Student: The target is an amino acid-binding protein from Desulfovibrionaceae: MFDRNVTKVVQDCILDSGIQAKVVAEKINKPYSTLMREINPFDASAKLGAETLLEIMKVTDDIRPLQFMAMEMGYDLDTGTA

The starting binder is an antibody Fv: VH: QVQLVQSGAEVKKPGASVKVSCKASGYTFTDYEIHWVRQAPGQGLEYMGWISPNKGITNYAQKFQGRVTMTRDTSISTVYMEVRRLRSDDTAVYYCATGIDNNIVWGQGTLVTVSS VL: DIVMTQSPSSLSASVGDRVTITCRASQNVYNYLHWYQHEPGKAPKLLIYAASNLAGGVTSRFSGSGSGTDFTLTISTLQPEDFATYYCLQDRLTIDTFGGGTKVDIK

Co-folded model of the target and the binder:
């Protein structure tokens, strides 16, 4: 019953990717333990940087964090992939 | 001082509808989901669904899809939960809840009794 | 929806006993598993969040363990105030689900 925030959405991207989190950390050149703290929605002291968020979306091929941020700002994404 | 205050107990007949309110205070209402949980007499806790007050996005547990509607009025920091086509097995205490600061704040509960 | 299977459904124990309650998910919920205590006539109370973290204001007699599909709540030394029903809840996906509950009766 906890709120969904952008940090949880980023964690979901990694968990749903089928890619091990250690491999994601390696691909984005970030220590595994650091990545795990930054994507923990319950750790208020660890902050996920915008560049790291972008790299995660690229590695996982998943734009759910971008969609979430757009929705929070009152916009929908148009992918243009008709 | 986060607080959720629910509307009072209700007695309804089968086939009617009930609308329970949950008024939030002590935090930014639009930043946190409101979840609904019920407990029928002698039964366990049953999850019903949630609403995000910012855009009014809702998701309902499969059992309640088509019978439950959640809405909000951001001007008074209030969420509403409506159950339609009431049956006797909808008799329960209904709770609203929100997750803030790694804890859960609960409303006081609203008893809805469905009897002929 | 993810099905949560909780066991036992009820138990009786003496003050001072170590009590173990289990919960199993129908699919991987990672650490998105939380434990609640519920007394009739009161709102539920969060005990453990994210499988193993003690919620604020909760006695350290409670602990949680597990990940993925198998989870355990432990009460190290049962006290009279621990008479209640305990529920696991997963919030991994869009819709949360509770376990069936474990009623703990104090002898």
């Amino acid at each position: 019953m906890f709120d969904r925030n952008v940090t949880k959405v980023v964690q979901d991207c990694i968990l749903d990717s089928g890619i091990q989190a250690k491999v994601v950390a390696e691909k984005i050149n970030k220590p595994y333990s650091t990545l795990m703290r930054e994507i923990n929605p319950f750790d208020a002291s660890a902050k996920l940087g915008a560049e790291t968020l972008l790299e995660i979306m690229k590695v996982t091929d998943d734009i759910r964090p971008l969609q979430f941020m757009a929705m929070e700002m009152g916009y929908d994404l148009d992918t243009g992939t008709a | 001082q986060v607080q959720l205050v629910q509307s009072g107990a209700e007695v309804k007949k089968p086939g009617a509808s009930v609308k329970v309110s949950c008024k939030a205070s002590g935090y930014t209402f639009t930043d946190y989901e409101i979840h609904w949980v019920r407990q029928a007499p002698g039964q366990g806790l049953e999850y019903m669904g949630w609403i995000s007050p910012n855009k009014g996005i809702t998701n309902y547990a499969q059992k309640f899809q088509g019978r439950v509607t959640m809405t909000r009025d951001t001007s008074i920091s209030t969420v509403y939960m409506e159950v339609r086509r009431l049956r006797s097995d909808d008799t329960a205490v209904y709770y609203c809840a929100t997750g803030i600061d790694n804890n859960i704040v609960w409303g006081q509960g609203t008893l809805v009794t469905v009897s002929s | 929806d993810i099905v949560m299977t909780q066991s036992p459904s009820s138990l009786s124990a003496s003050v001072g006993d170590r009590v173990t309650i289990t919960c199993r998910a129908s699919q991987n919920v990672y650490n998105y598993l939380h434990w609640y205590q519920h007394e009739p006539g009161k709102a539920p109370k969060l005990l453990i969040y994210a499988a193993s973290n003690l919620a604020g204001g909760v006695t350290s007699r409670f602990s949680g363990s597990g990940s993925g599909t198998d989870f355990t709540l432990t009460i190290s030394t049962l006290q009279p105030e621990d008479f209640a029903t305990y529920y696991c809840l997963q919030d991994r996906l869009t819709i949360d689900t509770f376990g069936g509950g474990t009623k703990v009766d104090i002898k």

Where do they meet?

Tutor: All structures and binding effects here are computed, not measured. Binder residues carry HC or LC, for heavy or light chain; unlabelled residues are the target's. Numbering is sequential along each chain.

The target's Met1 and Phe2 sit between HC and LC, with Phe42 alongside. HC loops meet Asp3, Arg4 and Gly74, while LC loops face the helix spanning Lys8 to Asp16.

Student: Does LC L89M with LC T94F make a better or worse binder?

Tutor: A worse one, by prediction. In CDR-L3, LC Leu89 rests against Met1 and LC Thr94 grazes Arg4. The candidate has no reliable pose to explain the loss.

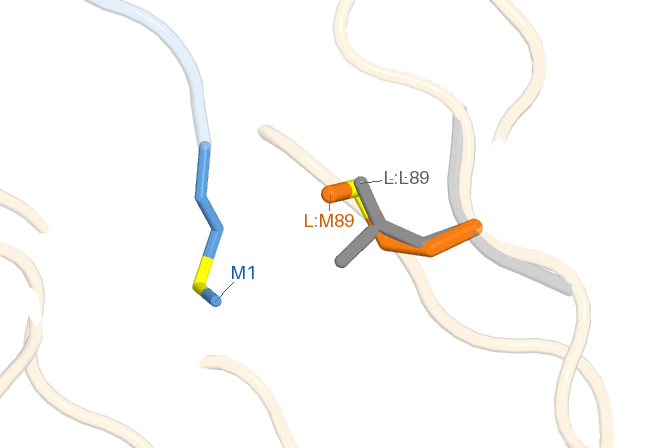
LC L89M is overlaid on the earlier pose near Met1, with the old side chain gray, the new orange and the target blue. Dashes in these pictures mark polar contacts in a single prediction; a bond that most other predictions lack is treated as absent in the text.

Student: Is HC Y32K with LC Y32W a gain or a loss?

Tutor: A predicted gain, making this the incumbent. In CDR-H1, HC Lys32 replaces packing against Asp3 with a salt bridge. In CDR-L1, the larger LC Trp32 keeps Lys8 and Gln11, reaches Pro41 and Phe42, and hydrogen-bonds to Asp12 instead of Gln11. Charge pairing and broader packing may both help.

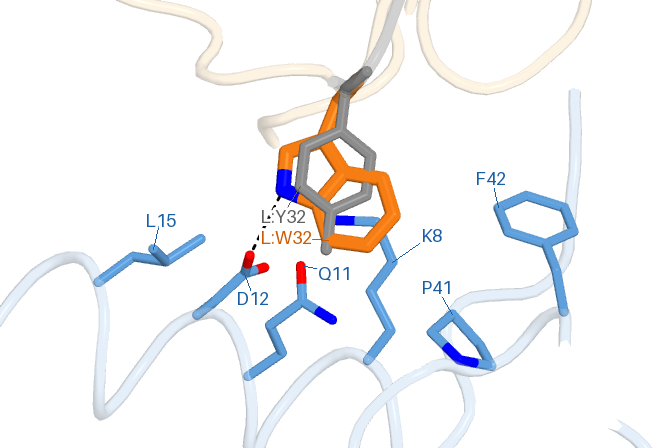
LC Y32W is shown with Lys8, Gln11, Asp12, Pro41 and Phe42.

Student: Would HC N102E with LC Y30L leave binding unaffected?

Tutor: No, predicted binding drops sharply. HC Asn102, in CDR-H3, packs against Phe42 and hydrogen-bonds to its backbone; glutamate hardly reaches it. LC Leu30 still touches Leu15 but loses tyrosine's hydrogen bonds to that residue's backbone and Asp16.

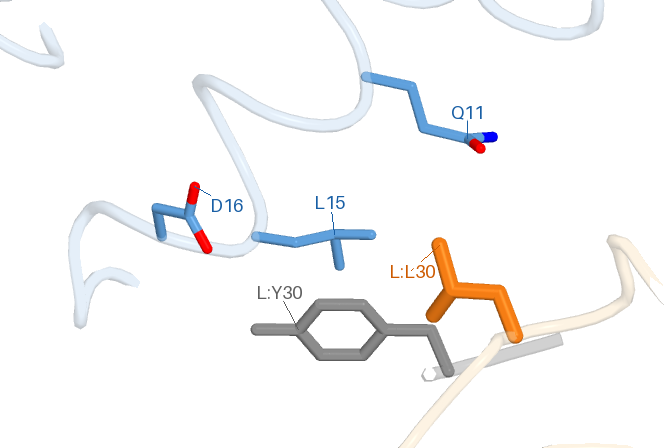
LC Y30L is shown with Gln11, Leu15 and Asp16.

Student: Does LC N31T with LC H34W gain or lose affinity?

Tutor: It loses much of its predicted affinity, with no dependable pose. LC Asn31 only brushes Gln11, but LC His34 lies against Phe2, where tryptophan may be too bulky.

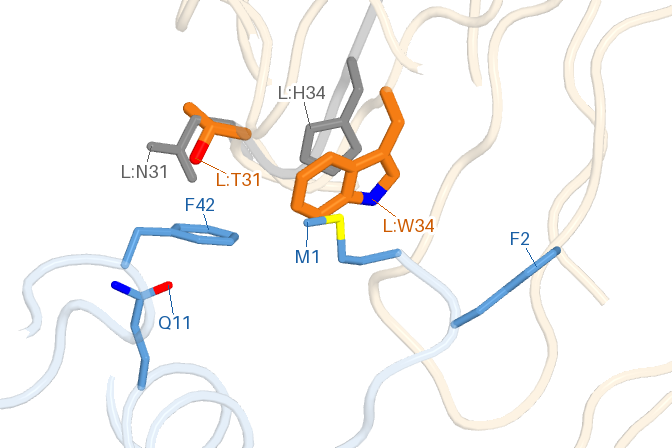
LC H34W and LC N31T are shown with Met1, Phe2, Gln11 and Phe42.

Student: Is the binder better or worse with HC D31K and HC N102F?

Tutor: Far worse, as modelled. HC position 31 stays marginal to Asp3. HC Phe102 still packs against Phe42, but its side chain cannot hydrogen-bond, suggesting that packing alone is insufficient.

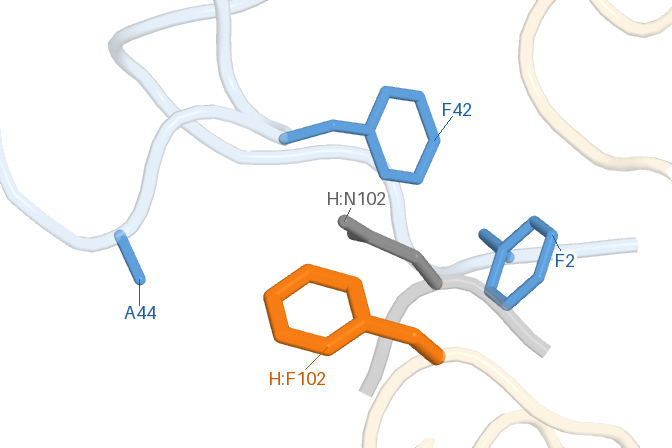
HC N102F is shown with Phe2, Phe42 and Ala44.

Student: Is HC N54D with HC I104Y a gain or a loss?

Tutor: A large computed loss. HC Asp54, in CDR-H2, loses asparagine's bond to the Glu72 backbone, perhaps through charge repulsion. HC Tyr104 keeps the packing against Met1 and Phe2 and bonds to the Met1 backbone, while LC Asp96 loses its own bond there.

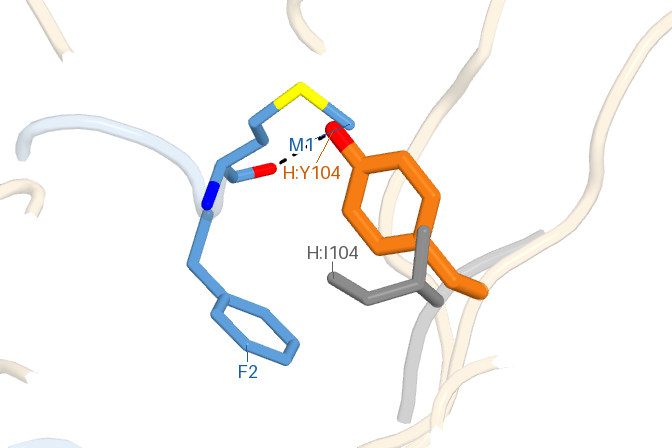
HC I104Y is shown with Met1 and Phe2.

Student: Would HC E33Y with LC Y30L leave binding unaffected?

Tutor: Essentially yes, by prediction, so the incumbent stays. HC Tyr33 removes a negative charge beside Asp3 and bonds to Glu72. However, LC Leu30 gives up tyrosine's hydrogen bonds and HC Lys32 loses its salt bridge. These changes may cancel.

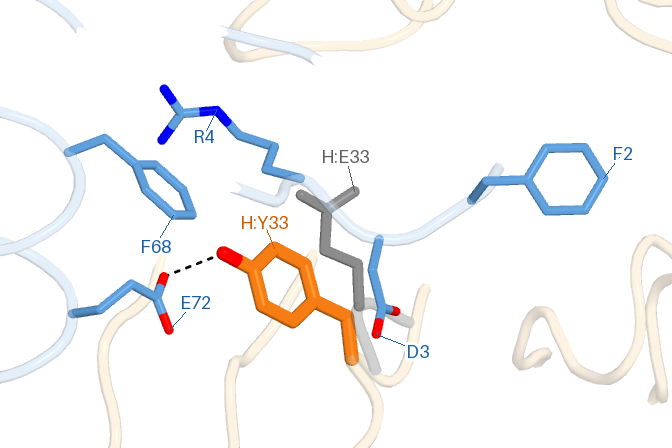
HC E33Y is shown with Asp3, Arg4 and Glu72.

Student: Does HC K32Y with LC Y30R gain or lose affinity?

Tutor: Neither, as computed, and the pair is dropped. LC Arg30 keeps the Leu15 contacts and forms a salt bridge with Asp16, while the HC reversion surrenders the bridge to Asp3, plausibly an even trade.

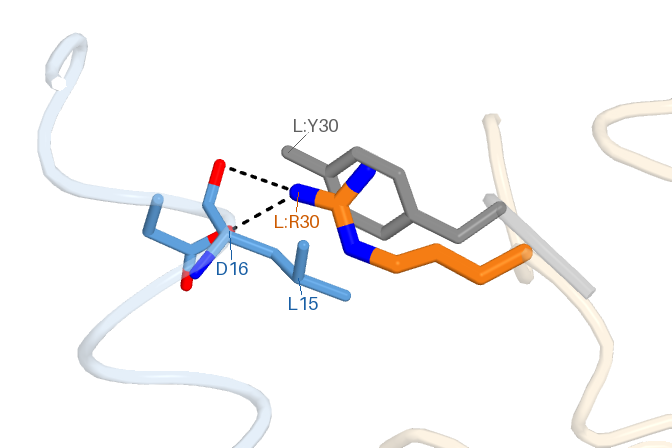
LC Y30R is shown with Leu15 and Asp16.

Student: Do LC Y30F and LC A50V make a better or worse binder?

Tutor: A far worse one, by prediction. Lacking the hydroxyl, LC Phe30 keeps only its Leu15 packing. LC Val50, in CDR-L2, still meets Phe42, but its bulk may shift the target: HC Asn102 and LC Asp91 lose their bonds to Phe42 and Phe2, respectively.

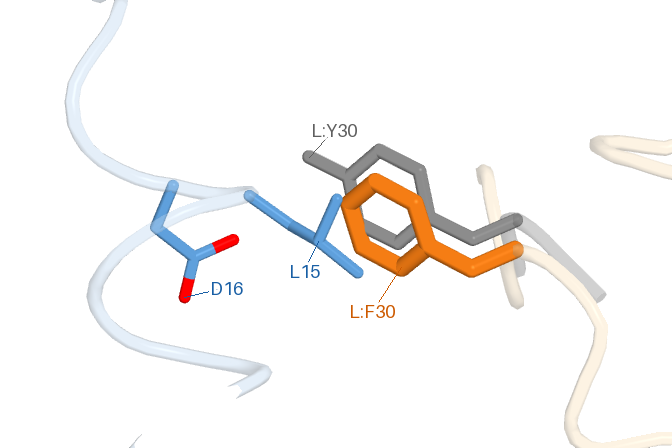
LC Y30F is shown with Leu15 and Asp16.

Student: Is HC G99P with LC D96G a gain or a loss?

Tutor: A large predicted loss, without a trustworthy pose. Glycine cannot reproduce LC Asp96's bond to the Met1 backbone or its salt bridge with Arg4, and proline may distort CDR-H3 beside Met1 and Phe2.

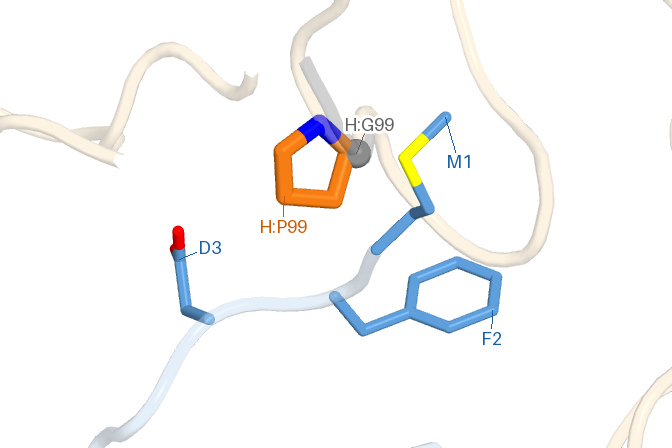
HC G99P is overlaid on the earlier pose near Met1, Phe2 and Asp3.

Student: Would HC I104L with LC Y30D leave binding unaffected?

Tutor: No, expected binding falls steeply, and the pose is uncertain. LC Asp30 may repel Asp16, while leucine's different branching at HC position 104 may fit Met1 and Phe2 poorly.

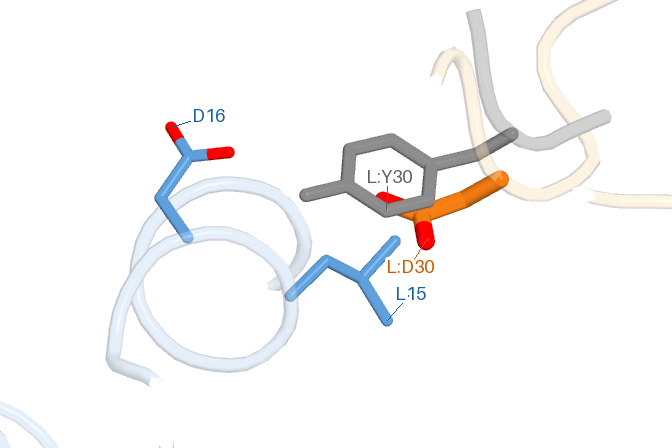
LC Y30D is shown with Leu15 and Asp16.

Student: Does HC G99A with LC D96I gain or lose affinity?

Tutor: It loses heavily in the prediction. Both new side chains touch Phe2, but LC Asp96's polar links to Met1 and Arg4 vanish. HC His35 switches from Met1 to Phe2, suggesting that the target's terminus is displaced.

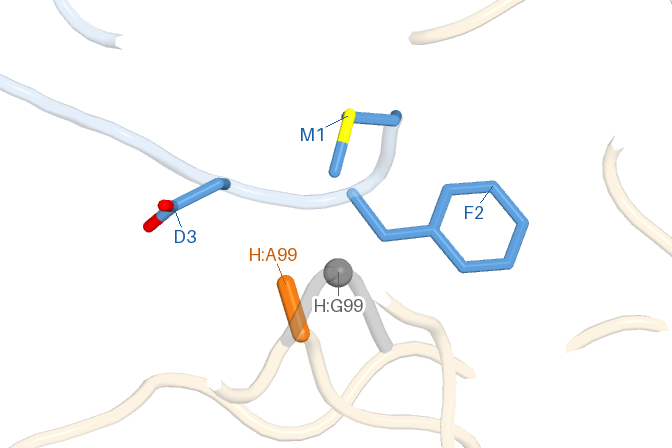
HC G99A is shown with Met1, Phe2 and Asp3.

Student: Is the binder better or worse with HC I104W and LC N31Y?

Tutor: Far worse, as computed, with no reliable placement. Tryptophan may crowd Met1 and Phe2 where HC Ile104 fits, though the larger LC Tyr31 near Gln11 could also contribute.

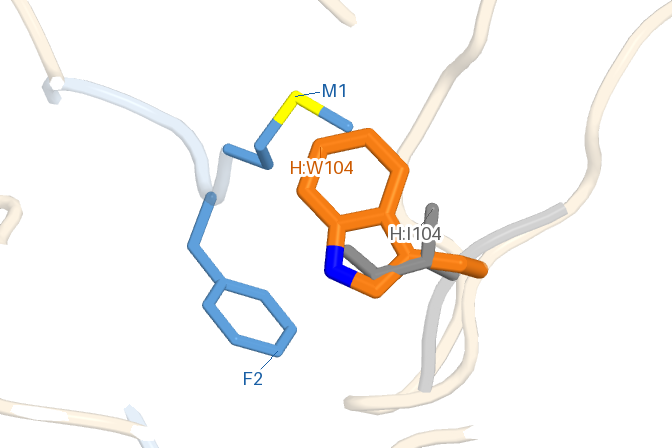
HC I104W is overlaid on the earlier pose near Met1 and Phe2.

Student: Is HC D31E with HC G99V a gain or a loss?

Tutor: A large modelled loss. HC Glu31, like aspartate, only skims Asp3. HC Val99 presses against Met1 and Phe2, while HC Asn102 loses Phe42 and HC Ile104 loses Phe2. Glycine probably leaves room this loop needs.

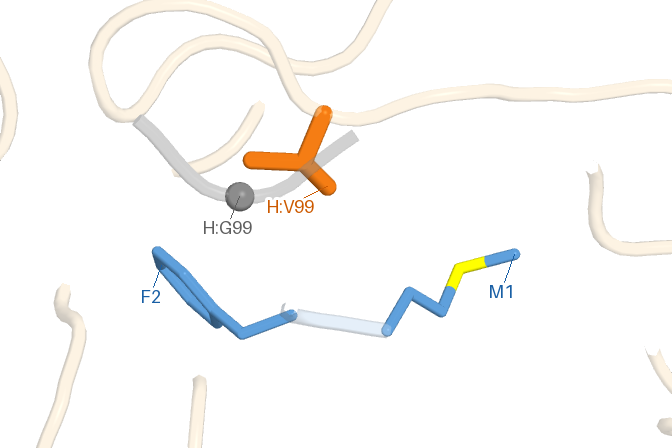
HC G99V is shown with Met1 and Phe2.

Student: Would LC Y30R with LC T94D leave binding unaffected?

Tutor: No, predicted binding rises, and this candidate becomes the incumbent. LC Arg30 stays against Leu15 and trades hydrogen bonds for a salt bridge with Asp16, this time with HC Lys32 retained. LC Asp94 loses threonine's backbone bond to Arg4, but LC Asp91 now pairs with Lys8, and LC Arg92 with Asp12. Better charge matching is plausible, though neither mutation is isolated.

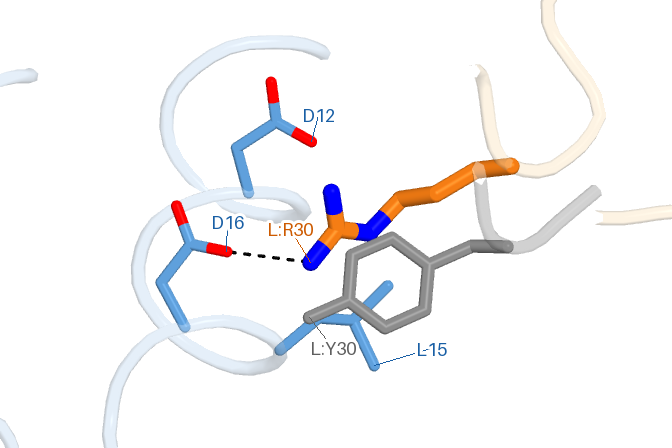
LC Y30R is shown with Asp12, Leu15 and Asp16.

Student: Does HC N102S with LC D91S gain or lose affinity against this incumbent?

Tutor: It loses greatly, by prediction. HC Ser102 seems too short to hold Phe42. LC Ser91 gives up aspartate's bonds to the Met1 and Phe2 backbone and its salt bridge with Lys8.

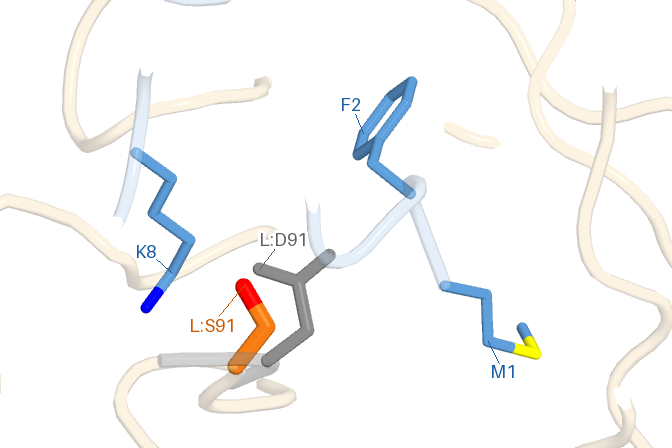
LC D91S is shown with Met1, Phe2 and Lys8.

Student: Do HC S52R and HC I57R make a better or worse binder?

Tutor: A better one, as predicted, and both are kept. The old CDR-H2 side chains scarcely reach the target. HC Arg52 forms salt bridges with Asp3 and Glu72 and lies against Phe68, while HC Arg57 meets Met71. HC Lys32 now merely packs against Asp3. Long, positive side chains seem to suit this partly acidic, partly hydrophobic patch.

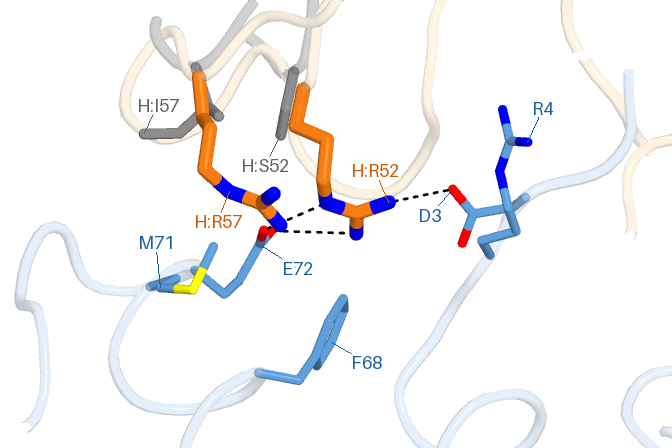
HC S52R and HC I57R are shown with Asp3, Arg4, Phe68, Met71 and Glu72.

Student: Which candidate is best overall?

Tutor: That one, predicted to bind far better than the start. It carries HC Y32K, S52R and I57R, plus LC Y30R, Y32W and T94D: VH: QVQLVQSGAEVKKPGASVKVSCKASGYTFTDKEIHWVRQAPGQGLEYMGWIRPNKGRTNYAQKFQGRVTMTRDTSISTVYMEVRRLRSDDTAVYYCATGIDNNIVWGQGTLVTVSS VL: DIVMTQSPSSLSASVGDRVTITCRASQNVRNWLHWYQHEPGKAPKLLIYAASNLAGGVTSRFSGSGSGTDFTLTISTLQPEDFATYYCLQDRLDIDTFGGGTKVDIK

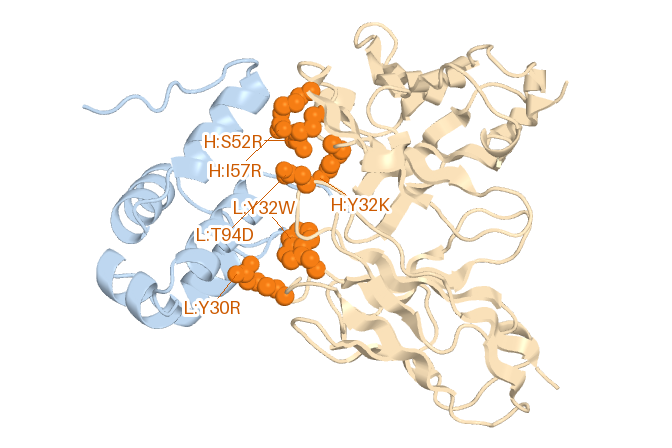
The final complex shows the target pale blue, the binder pale orange and the mutated side chains as orange spheres.

Student: What does this target want from a binder?

Tutor: The predictions favor a snug pocket for Met1 and Phe2, lined by hydrophobic HC Ile104 and LC Leu89, with room left by HC Gly99 and the target backbone held by acidic LC Asp91 and LC Asp96. Around Phe42, they favor HC Asn102's amide, a small LC Ala50 and a broad LC Trp32. At the edges, they favor positive side chains: HC Lys32 and HC Arg52 toward Asp3, the latter also reaching Glu72, and LC Arg30 toward Asp12 and Asp16.

They argue against crowding the pocket, removing its polar anchors or placing acids beside Asp16 and Glu72. Because the mutations come in pairs, each single-position preference remains an inference.